Client: The target is a YwpF-like protein from Bacillaceae: MKSFRLISLQIVDEENVTDIEIKEGLIINKEDASGNWLIEVFVDEKFIPHFEEACEEQKDIVVQVVITKKENDPAAFKSKVCTIKRINGNASILLRGSLTKIKNDYPAMLLEYLLEQGFTGDDLLREFREKIVSRPKIVLPKKV

My starting antibody Fv, numbered sequentially along each chain, is: VH: EVQLVESGGGLIQPGGSLRLSCAASGLTLSDYIMHWVRQAPGKGLEWVSVLFWSGDSLYADSVKGRFTISRNNSKNTLYLQMNSLRAEDTAIYYCARANHGGQDSWGQGTLVTVSS VL: DIQMTQSPSSVSASVGDRVTITCRASQGDIIMLAWYQQKPGKAPQLLIYAEDKRASGVPPRFSGSGSGTDFTLTITSLQPEDFASYYCQQVILLLHTTFGGGTKVEIK

Structure prediction before any mutation:
């Protein structure tokens, strides 16, 4: 069994990525035959609605996490929300899941982000080339 | 080798205050989730408080509002500030590293006695 | 508010005996459960983590089992050094942890 500090968590829904600001996070690989992982995040209570329906209906959600260092490549988990516990304006959210592959493509997400910021032509190319190497964290709004 | 050494325990009257210290060597406290756990004489283990990597903290209901967990990273020392002490706070207090995969570390404990 | 109930509270046993200790959680969620051994005047020591995994240096005579709300620690051939108190602990990773009331294993 191996545990890691969780640096960031994003909910991935089709073509939408919702960033969840975490105060603390932990991820555990149980190293069992079923490939189970446990994910816990401590968040502001304002983020509860992003998990509540999935918890109540026991629906699978895909989460993308960065583990140990913010420079590490993200990993994706097909997960169920197991518990939501409210604590004085905050919440503990526990998920159980297994490793999966995300269809989201960082280059495409970066390009969409830069276009939304108004970059075009040579300016777009310059920003894209710089940021594809530096790999800044990007947050895309949920598509309508 | 990891070593946790508690100090600051003693005899105190009800309503008094004490600050416990836990000096760490062989690990950097800010890399771990740290706990205080207590044990009343002849009784079981009772979780008291946790300090997260971020510096956020949680407390058992029995001590909430009276106890404060903290750390000083430059001194690599964990603290438990205990205010408004009661007879039922009498215990050996342990600092401990959270169990995250078959590794834990406990100090030797420091005795706090709250009595008139 | 998860409560951990251990049973029995004490057991008298002889060297070579099989001893079984149970731990029941008040709620049946995903629980990381640990078992600790504590000898008189000493700090607790980890025996079992993640329900059934032995900590480093723990002899094979100690085994953990169970899931959901019901968990068991088994000592298959009690040795003189095994006379101690045993505690289960529910570990909720970032939240407070809860210990069982303990089981004292005494020489008969």
């Amino acid at each position: 069994m191996k545990s890691f500090r969780l640096i960031s968590l994003q909910i991935v829904d089709e073509e939408n990525v919702t960033d969840i600001e975490i105060k603390e996070g932990l991820i555990i690989n149980k190293e069992d035959a079923s490939g189970n992982w446990l994910i816990e995040v401590f968040v502001d209570e304002k983020f509860i609605p992003h998990f509540e329906e999935a918890c109540e209906e026991q629906k699978d959600i895909v989460v993308q996490v960065v583990i140990t260092k913010k420079e590490n490549d993200p990993a994706a988990f097909k997960s169920k929300v197991c518990t939501i516990k409210r604590i004085n304006g905050n919440a503990s959210i526990l998920l159980r899941g297994s490793l999966t592959k995300i269809k989201n493509d960082y280059p495409a997400m970066l390009l969409e982000y830069l276009l939304e910021q108004g970059f075009t032509g040579d300016d777009l190319l310059r920003e894209f080339r710089e940021k594809i190497v530096s790999r800044p964290k990007i947050v895309l709004p949920k598509k309508v | 080798e990891v070593q946790l050494v508690e100090s600051g325990g003693g005899l105190i009257q009800p309503g008094g205050s004490l600050r416990l210290s836990c000096a760490a060597s062989g690990l950097t406290l800010s890399d771990y989730i740290m706990h205080w756990v207590r044990q009343a004489p002849g009784k079981g283990l009772e979780w008291v408080s946790v300090l997260f990597w971020s510096g956020d903290s949680l407390y058992a209901d029995s001590v909430k509002g009276r106890f404060t967990i903290s750390r000083n990273n430059s001194k690599n020392t964990l603290y438990l500030q205990m205010n408004s002490l009661r007879a039922e706070d009498t215990a050996i207090y342990y600092c401990a590293r959270a169990n995250h995969g078959g590794q834990d570390s406990w100090g030797q404990g420091t005795l706090v006695t709250v009595s008139s | 508010d998860i409560q951990m109930t251990q049973s029995p509270s004490s057991v008298s046993a002889s060297v070579g005996d099989r001893v079984t200790i149970t731990c029941r959680a008040s709620q049946g969620d995903i629980i990381m459960l640990a078992w600790y051994q504590q000898k008189p005047g000493k700090a607790p020591q980890l025996l079992i983590y993640a329900e059934d995994k032995r900590a480093s240096g723990v002899p094979p005579r100690f085994s953990g089992s169970g899931s959901g709300t019901d968990f068991t620690l088994t000592i298959t051939s009690l040795q003189p050094e095994d006379f101690a108190s045993y505690y289960c602990q529910q570990v909720i990773l970032l939240l407070h942890t809860t210990f069982g009331g303990g089981t004292k294993v005494e020489i008969k």

Where do they meet?

Consultant: Every structure and outcome here is a computed prediction, with no measurement behind it. I prefix binder residues with heavy or light; all others belong to the target.

The site is mostly strands. Heavy CDR2 lies against target E24, while light CDR3 covers L26 and I28 and makes backbone hydrogen bonds to E40. Light M32 rests on M1, I28 and L38, and light E51 forms a salt bridge with K30.

Client: Is predicted binding stronger or weaker for the variant with heavy S54K and heavy H100D?

Consultant: Neither; it is about equal, so the starting design remains the parent, meaning the best so far. Heavy K54 keeps serine's backbone hydrogen bond to E24 and adds packing there. Heavy D100 touches M1, whereas histidine lay against S3 and L26. Heavy D56 also comes close to E24, and repulsion between these acids may offset any gain.

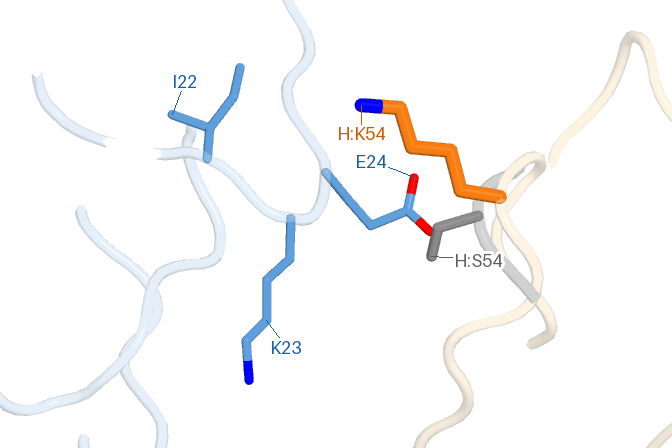
Heavy S54K is shown near target I22, K23 and E24, with the old side chain gray, the new one orange and target residues blue. In every panel, a dashed line is a polar contact in that particular model; the text goes by what most predictions agree on, which may be fewer bonds.

Client: Do light I30N and light L93P leave the target bound more firmly than the parent does?

Consultant: No, less firmly in the prediction, so the parent stays. Light I30 only grazes R96, but light L93 lies against L26, I28 and E40, with a backbone hydrogen bond to E40. Proline lacks an amide hydrogen and restricts the backbone, which could disrupt that arrangement. This is conjecture, since the variant cannot be placed reliably on the target.

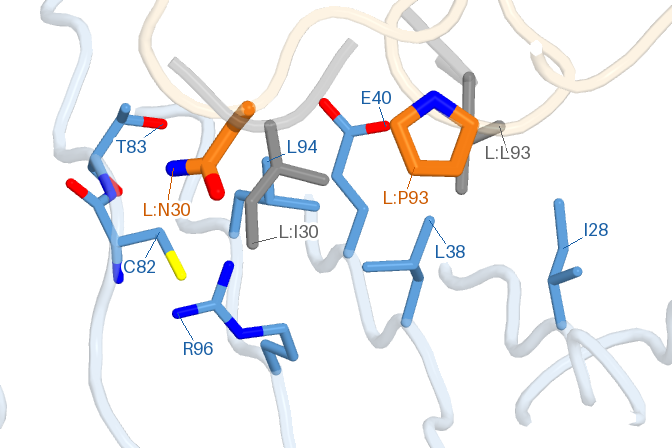
Light L93P and light I30N are overlaid on the parent's pose, near target I28, E40 and R96.

Client: How do heavy F52G, heavy S54K and heavy D56G affect recognition?

Consultant: Predicted recognition improves, and this becomes the parent. Heavy G52 gives up the ring's packing against E24 and F42. However, heavy G55 and heavy G56 gain backbone hydrogen bonds to E24, heavy K54 adds packing there, and heavy D31 forms a salt bridge with R5. Removing a bulky ring and an acid may let the loop settle against E24, though no single swap can be credited.

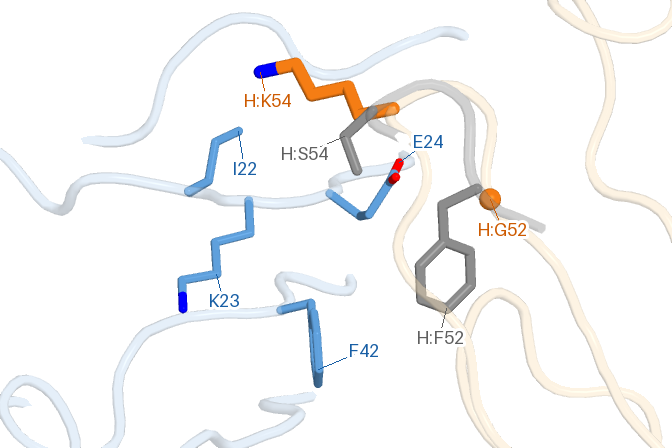
Heavy S54K and heavy F52G are shown with target K23, E24 and F42.

Client: Would light I92L with light L94F bind any differently from the parent?

Consultant: Yes, it is expected to bind more strongly, and both swaps carry forward. Light I92 only brushes E40, whereas leucine there reaches target L94. Light F94 keeps contact with E24 and adds F42, while losing leucine's contacts with G25 and E40, including a backbone hydrogen bond. The new hydrophobic pairings plausibly outweigh those losses.

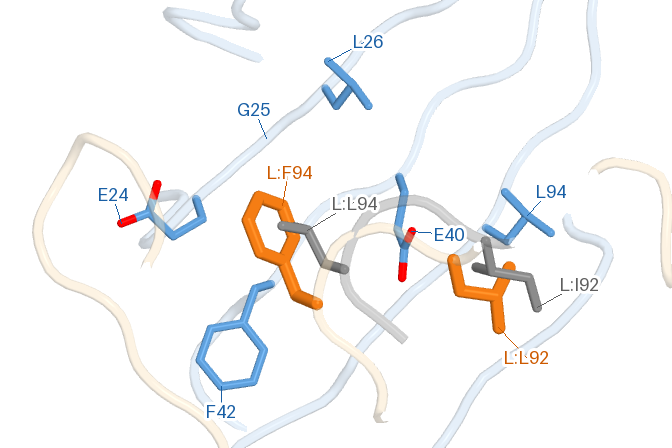
Light L94F and light I92L are shown with target E24, E40, F42 and L94.

Client: Pick the word for heavy G56T with light L95Q: stronger or weaker?

Consultant: Stronger, as modelled, making it the parent. Heavy T56 retains the backbone bond to E24, adds another hydrogen bond to it, and nestles against E24 and F42. Light Q95 loses leucine's contact with I87 but stays against K85 and S92, and hydrogen-bonds to T83 and S92. Both spots seem to suit side chains that combine packing with polar bonding.

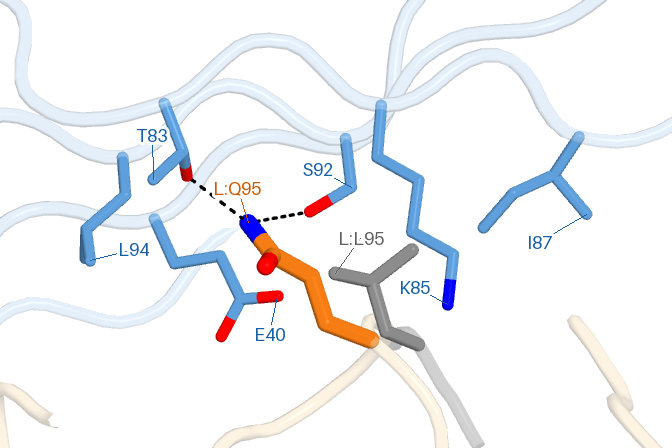
Light L95Q is shown with target T83, K85, I87 and S92.

Client: I'm curious whether heavy H100N, light L93S and light Q95R hold the target more firmly.

Consultant: Yes, more firmly by prediction, and all three are kept. Light R95 hydrogen-bonds to both backbone and side chains of T83 and S92, and reaches target L94. Light S93 sheds leucine's packing but preserves the backbone bond to E40, while light F94 gains one to S92. Heavy N100 gives up histidine's packing against S3, L26 and I28. The smaller residues may let light CDR3 seat better, but their effects are not separated from arginine's.

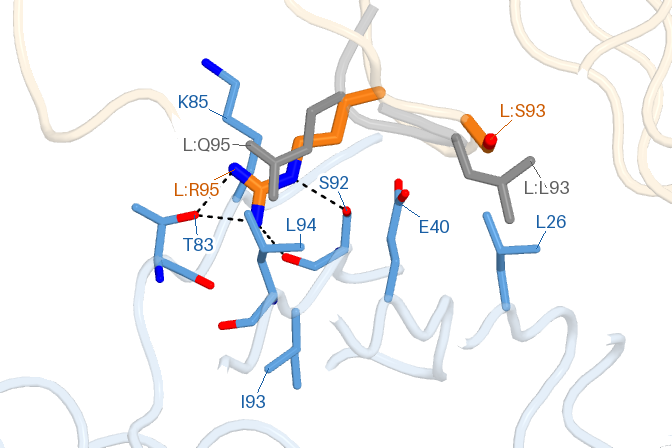
Light Q95R and light L93S are shown with target E40, T83, S92 and L94.

Client: What happens to recognition with heavy S30Y, heavy T56R and light M32F?

Consultant: Predicted recognition suffers greatly, and the parent stands. Heavy R56 loses threonine's extra hydrogen bond to E24 and its contact with F42, and puts positive charge beside K23. That is a plausible cause. Heavy Y30 adds packing against R5, and light F32 touches the same residues as methionine, though either could also contribute.

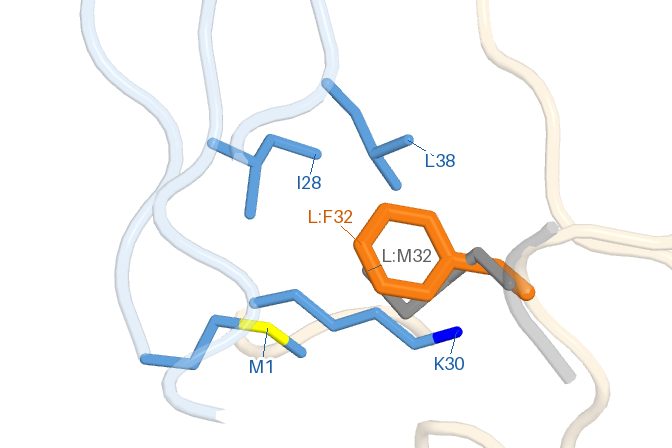
Light M32F is shown with target M1, I28, K30 and L38.

Client: Would heavy N99Q and light A50I change binding?

Consultant: Essentially no change is predicted, so neither is kept. Heavy Q99 reaches M1, where asparagine only skims S3, and light I50 contacts K30 in place of alanine's M1. Backbone bonds from light I31 to K30 and from light F94 to S92 disappear, so gains and losses may cancel.

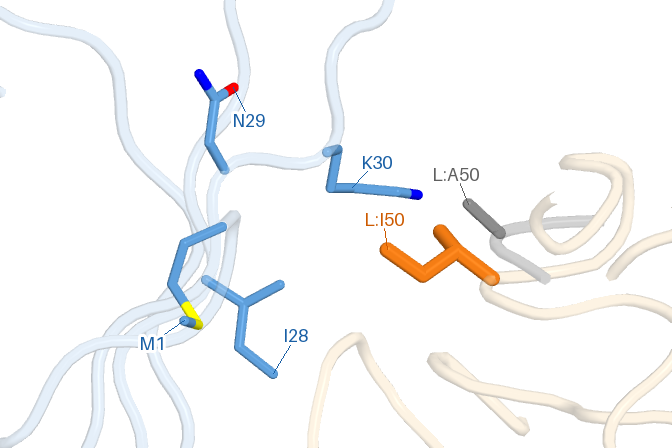
Light A50I is shown with target M1, I28 and K30.

Client: Is the variant with light Y49I and light S93K stronger or weaker?

Consultant: Much weaker in the prediction, so the parent stays. Light I49 still touches M1, light K93 keeps the backbone bond to E40, and only the contact between light K53 and E31 is lost. The contacts do not explain so large a drop. Notably, the new lysine forms no salt bridge with E40 despite being near it.

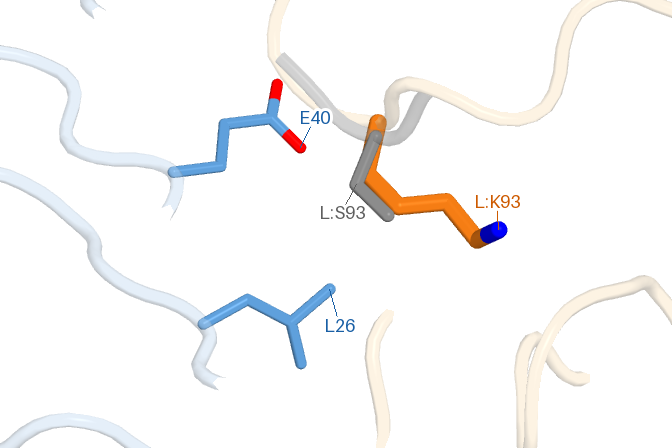
Light S93K is shown with target L26 and E40.

Client: Do heavy W53P and light L92I give a firmer hold?

Consultant: No, the computed hold is about as firm, and the parent is unchanged. Heavy P53 stays against R5 but loses tryptophan's contact with L26 and backbone bond to E24. Light I92 touches target L94 just as leucine does. The large ring appears less essential than its contacts suggest.

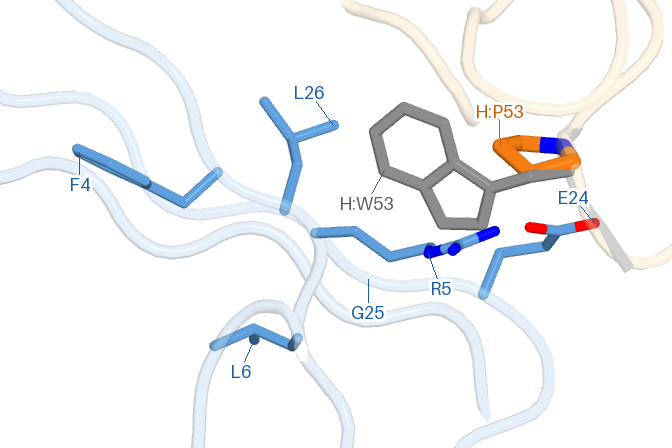
Heavy W53P is shown with target R5, E24 and L26.

Client: Help me understand how heavy G52K and light E51Q affect recognition.

Consultant: Modelled recognition suffers badly, and both are dropped. Light Q51 loses glutamate's salt bridge with K30. Heavy K52 presses against E24, which glycine scarcely touches, but heavy W53 loses its backbone bond there and heavy L58 leaves F42 and I87. The lost charge pair, a crowded loop, or both could be responsible.

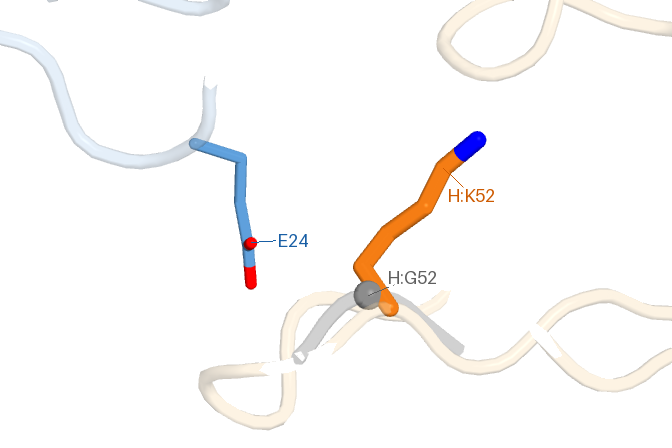
Heavy G52K is shown with target E24.

Client: Would light D29W with light F94H bind differently?

Consultant: Yes, far more weakly by prediction, so the parent remains. Light W29 gains contacts with target C82, T83 and L94, where aspartate has no lasting ones. Light H94 hydrogen-bonds to E24 but loses phenylalanine's packing against G25, E40 and F42 and its backbone bond to S92. Light I31 and light M32 also leave L38. The added contacts apparently cannot replace that packing.

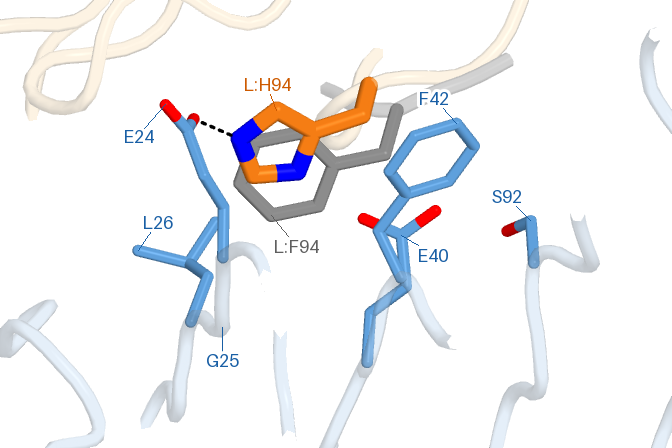
Light F94H is shown with target E24, G25, E40 and F42.

Client: Stronger or weaker with light S93R and light R95Q?

Consultant: Far weaker, as computed, and neither carries forward. Light R93 loses serine's backbone bond to E40. Light Q95 still bonds to S92, but lacks arginine's bonds to T83. Since glutamine served there in an earlier parent, I suspect light R93 more: both variants with a long, positive side chain at that position fare badly.

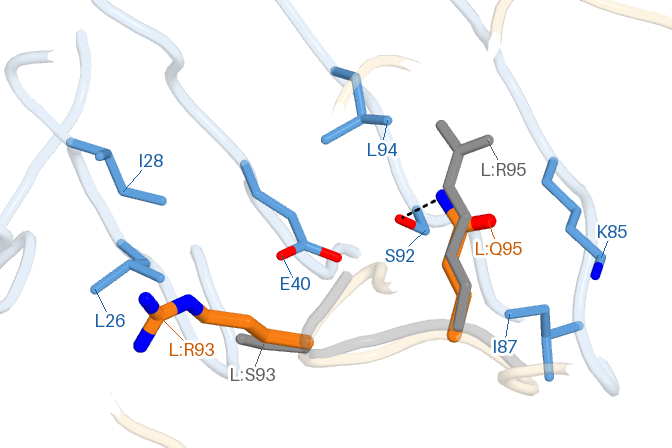
Light R95Q and light S93R are shown with target E40, K85, I87 and S92.

Client: Is the target held more firmly with heavy T56V and heavy N100D?

Consultant: No, about as firmly in the prediction, so the parent stays. Heavy V56 lacks threonine's hydroxyl and its hydrogen bond, yet keeps the backbone bond to E24 and the packing against E24 and F42. Heavy D100 rests on M1, which asparagine only grazes. Shape may matter more than the hydroxyl at heavy 56.

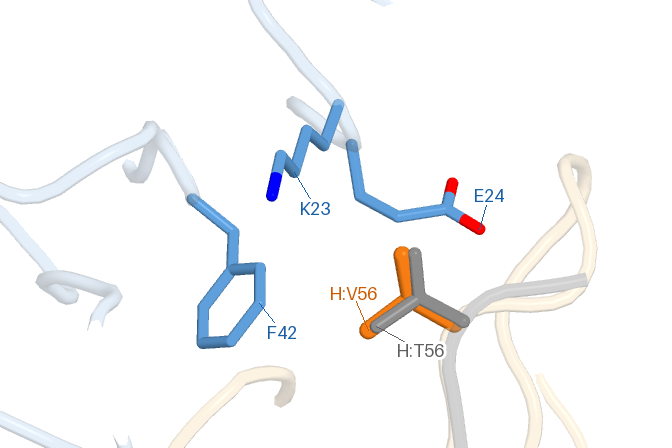
Heavy T56V is shown with target K23, E24 and F42.

Client: What do light I31Y and light R95N do to recognition?

Consultant: Predicted recognition improves, and this becomes the parent. Light Y31 keeps isoleucine's backbone bond to K30 and contacts with target L38, C82 and L94, and extends to R96. Light N95 stays against K85 and S92 but loses arginine's hydrogen bonds. Tyrosine's broader surface may supply the gain, although the swaps are not tested separately.

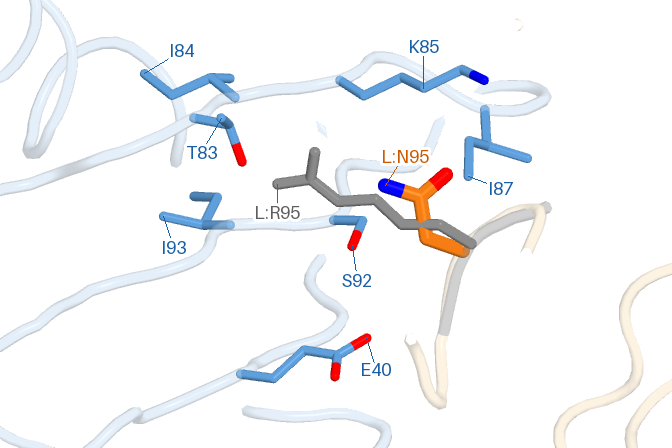
Light R95N is shown with target T83, K85 and S92.

Client: Which design comes out best overall?

Consultant: That variant, which is predicted to bind far better than the start, with a confidently modelled interface: VH: EVQLVESGGGLIQPGGSLRLSCAASGLTLSDYIMHWVRQAPGKGLEWVSVLGWKGTSLYADSVKGRFTISRNNSKNTLYLQMNSLRAEDTAIYYCARANNGGQDSWGQGTLVTVSS VL: DIQMTQSPSSVSASVGDRVTITCRASQGDIYMLAWYQQKPGKAPQLLIYAEDKRASGVPPRFSGSGSGTDFTLTITSLQPEDFASYYCQQVLSFNHTTFGGGTKVEIK

It carries heavy F52G, S54K, D56T and H100N, and light I31Y, I92L, L93S, L94F and L95N.

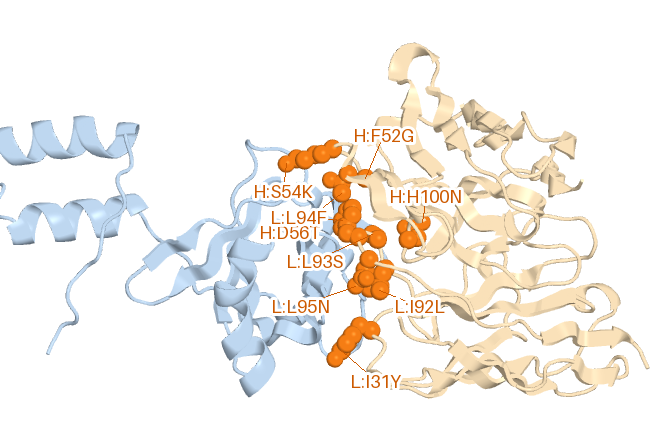
The final complex is shown with the target pale blue, the binder pale orange and side chains that differ from the start as orange spheres.

Client: So what does this target want from a binder?

Consultant: The predictions favor backbone hydrogen bonds to two glutamates: heavy 53 to 56 against E24, and light 93 and 94 against E40. Around those, they favor glycine at heavy 52, a small branched residue at heavy 56, serine at light 93 and phenylalanine at light 94, beside F42. Light 95 suits a polar side chain near K85 and S92. Light Y31 and light M32 cover the hydrophobic patch around L38, and light E51 pairs with K30.

They disfavor long, positive side chains at heavy 52, heavy 56 and light 93, despite the nearby acids, as well as proline at light 93 and histidine at light 94. Because the swaps come in groups, each of these preferences remains an inference.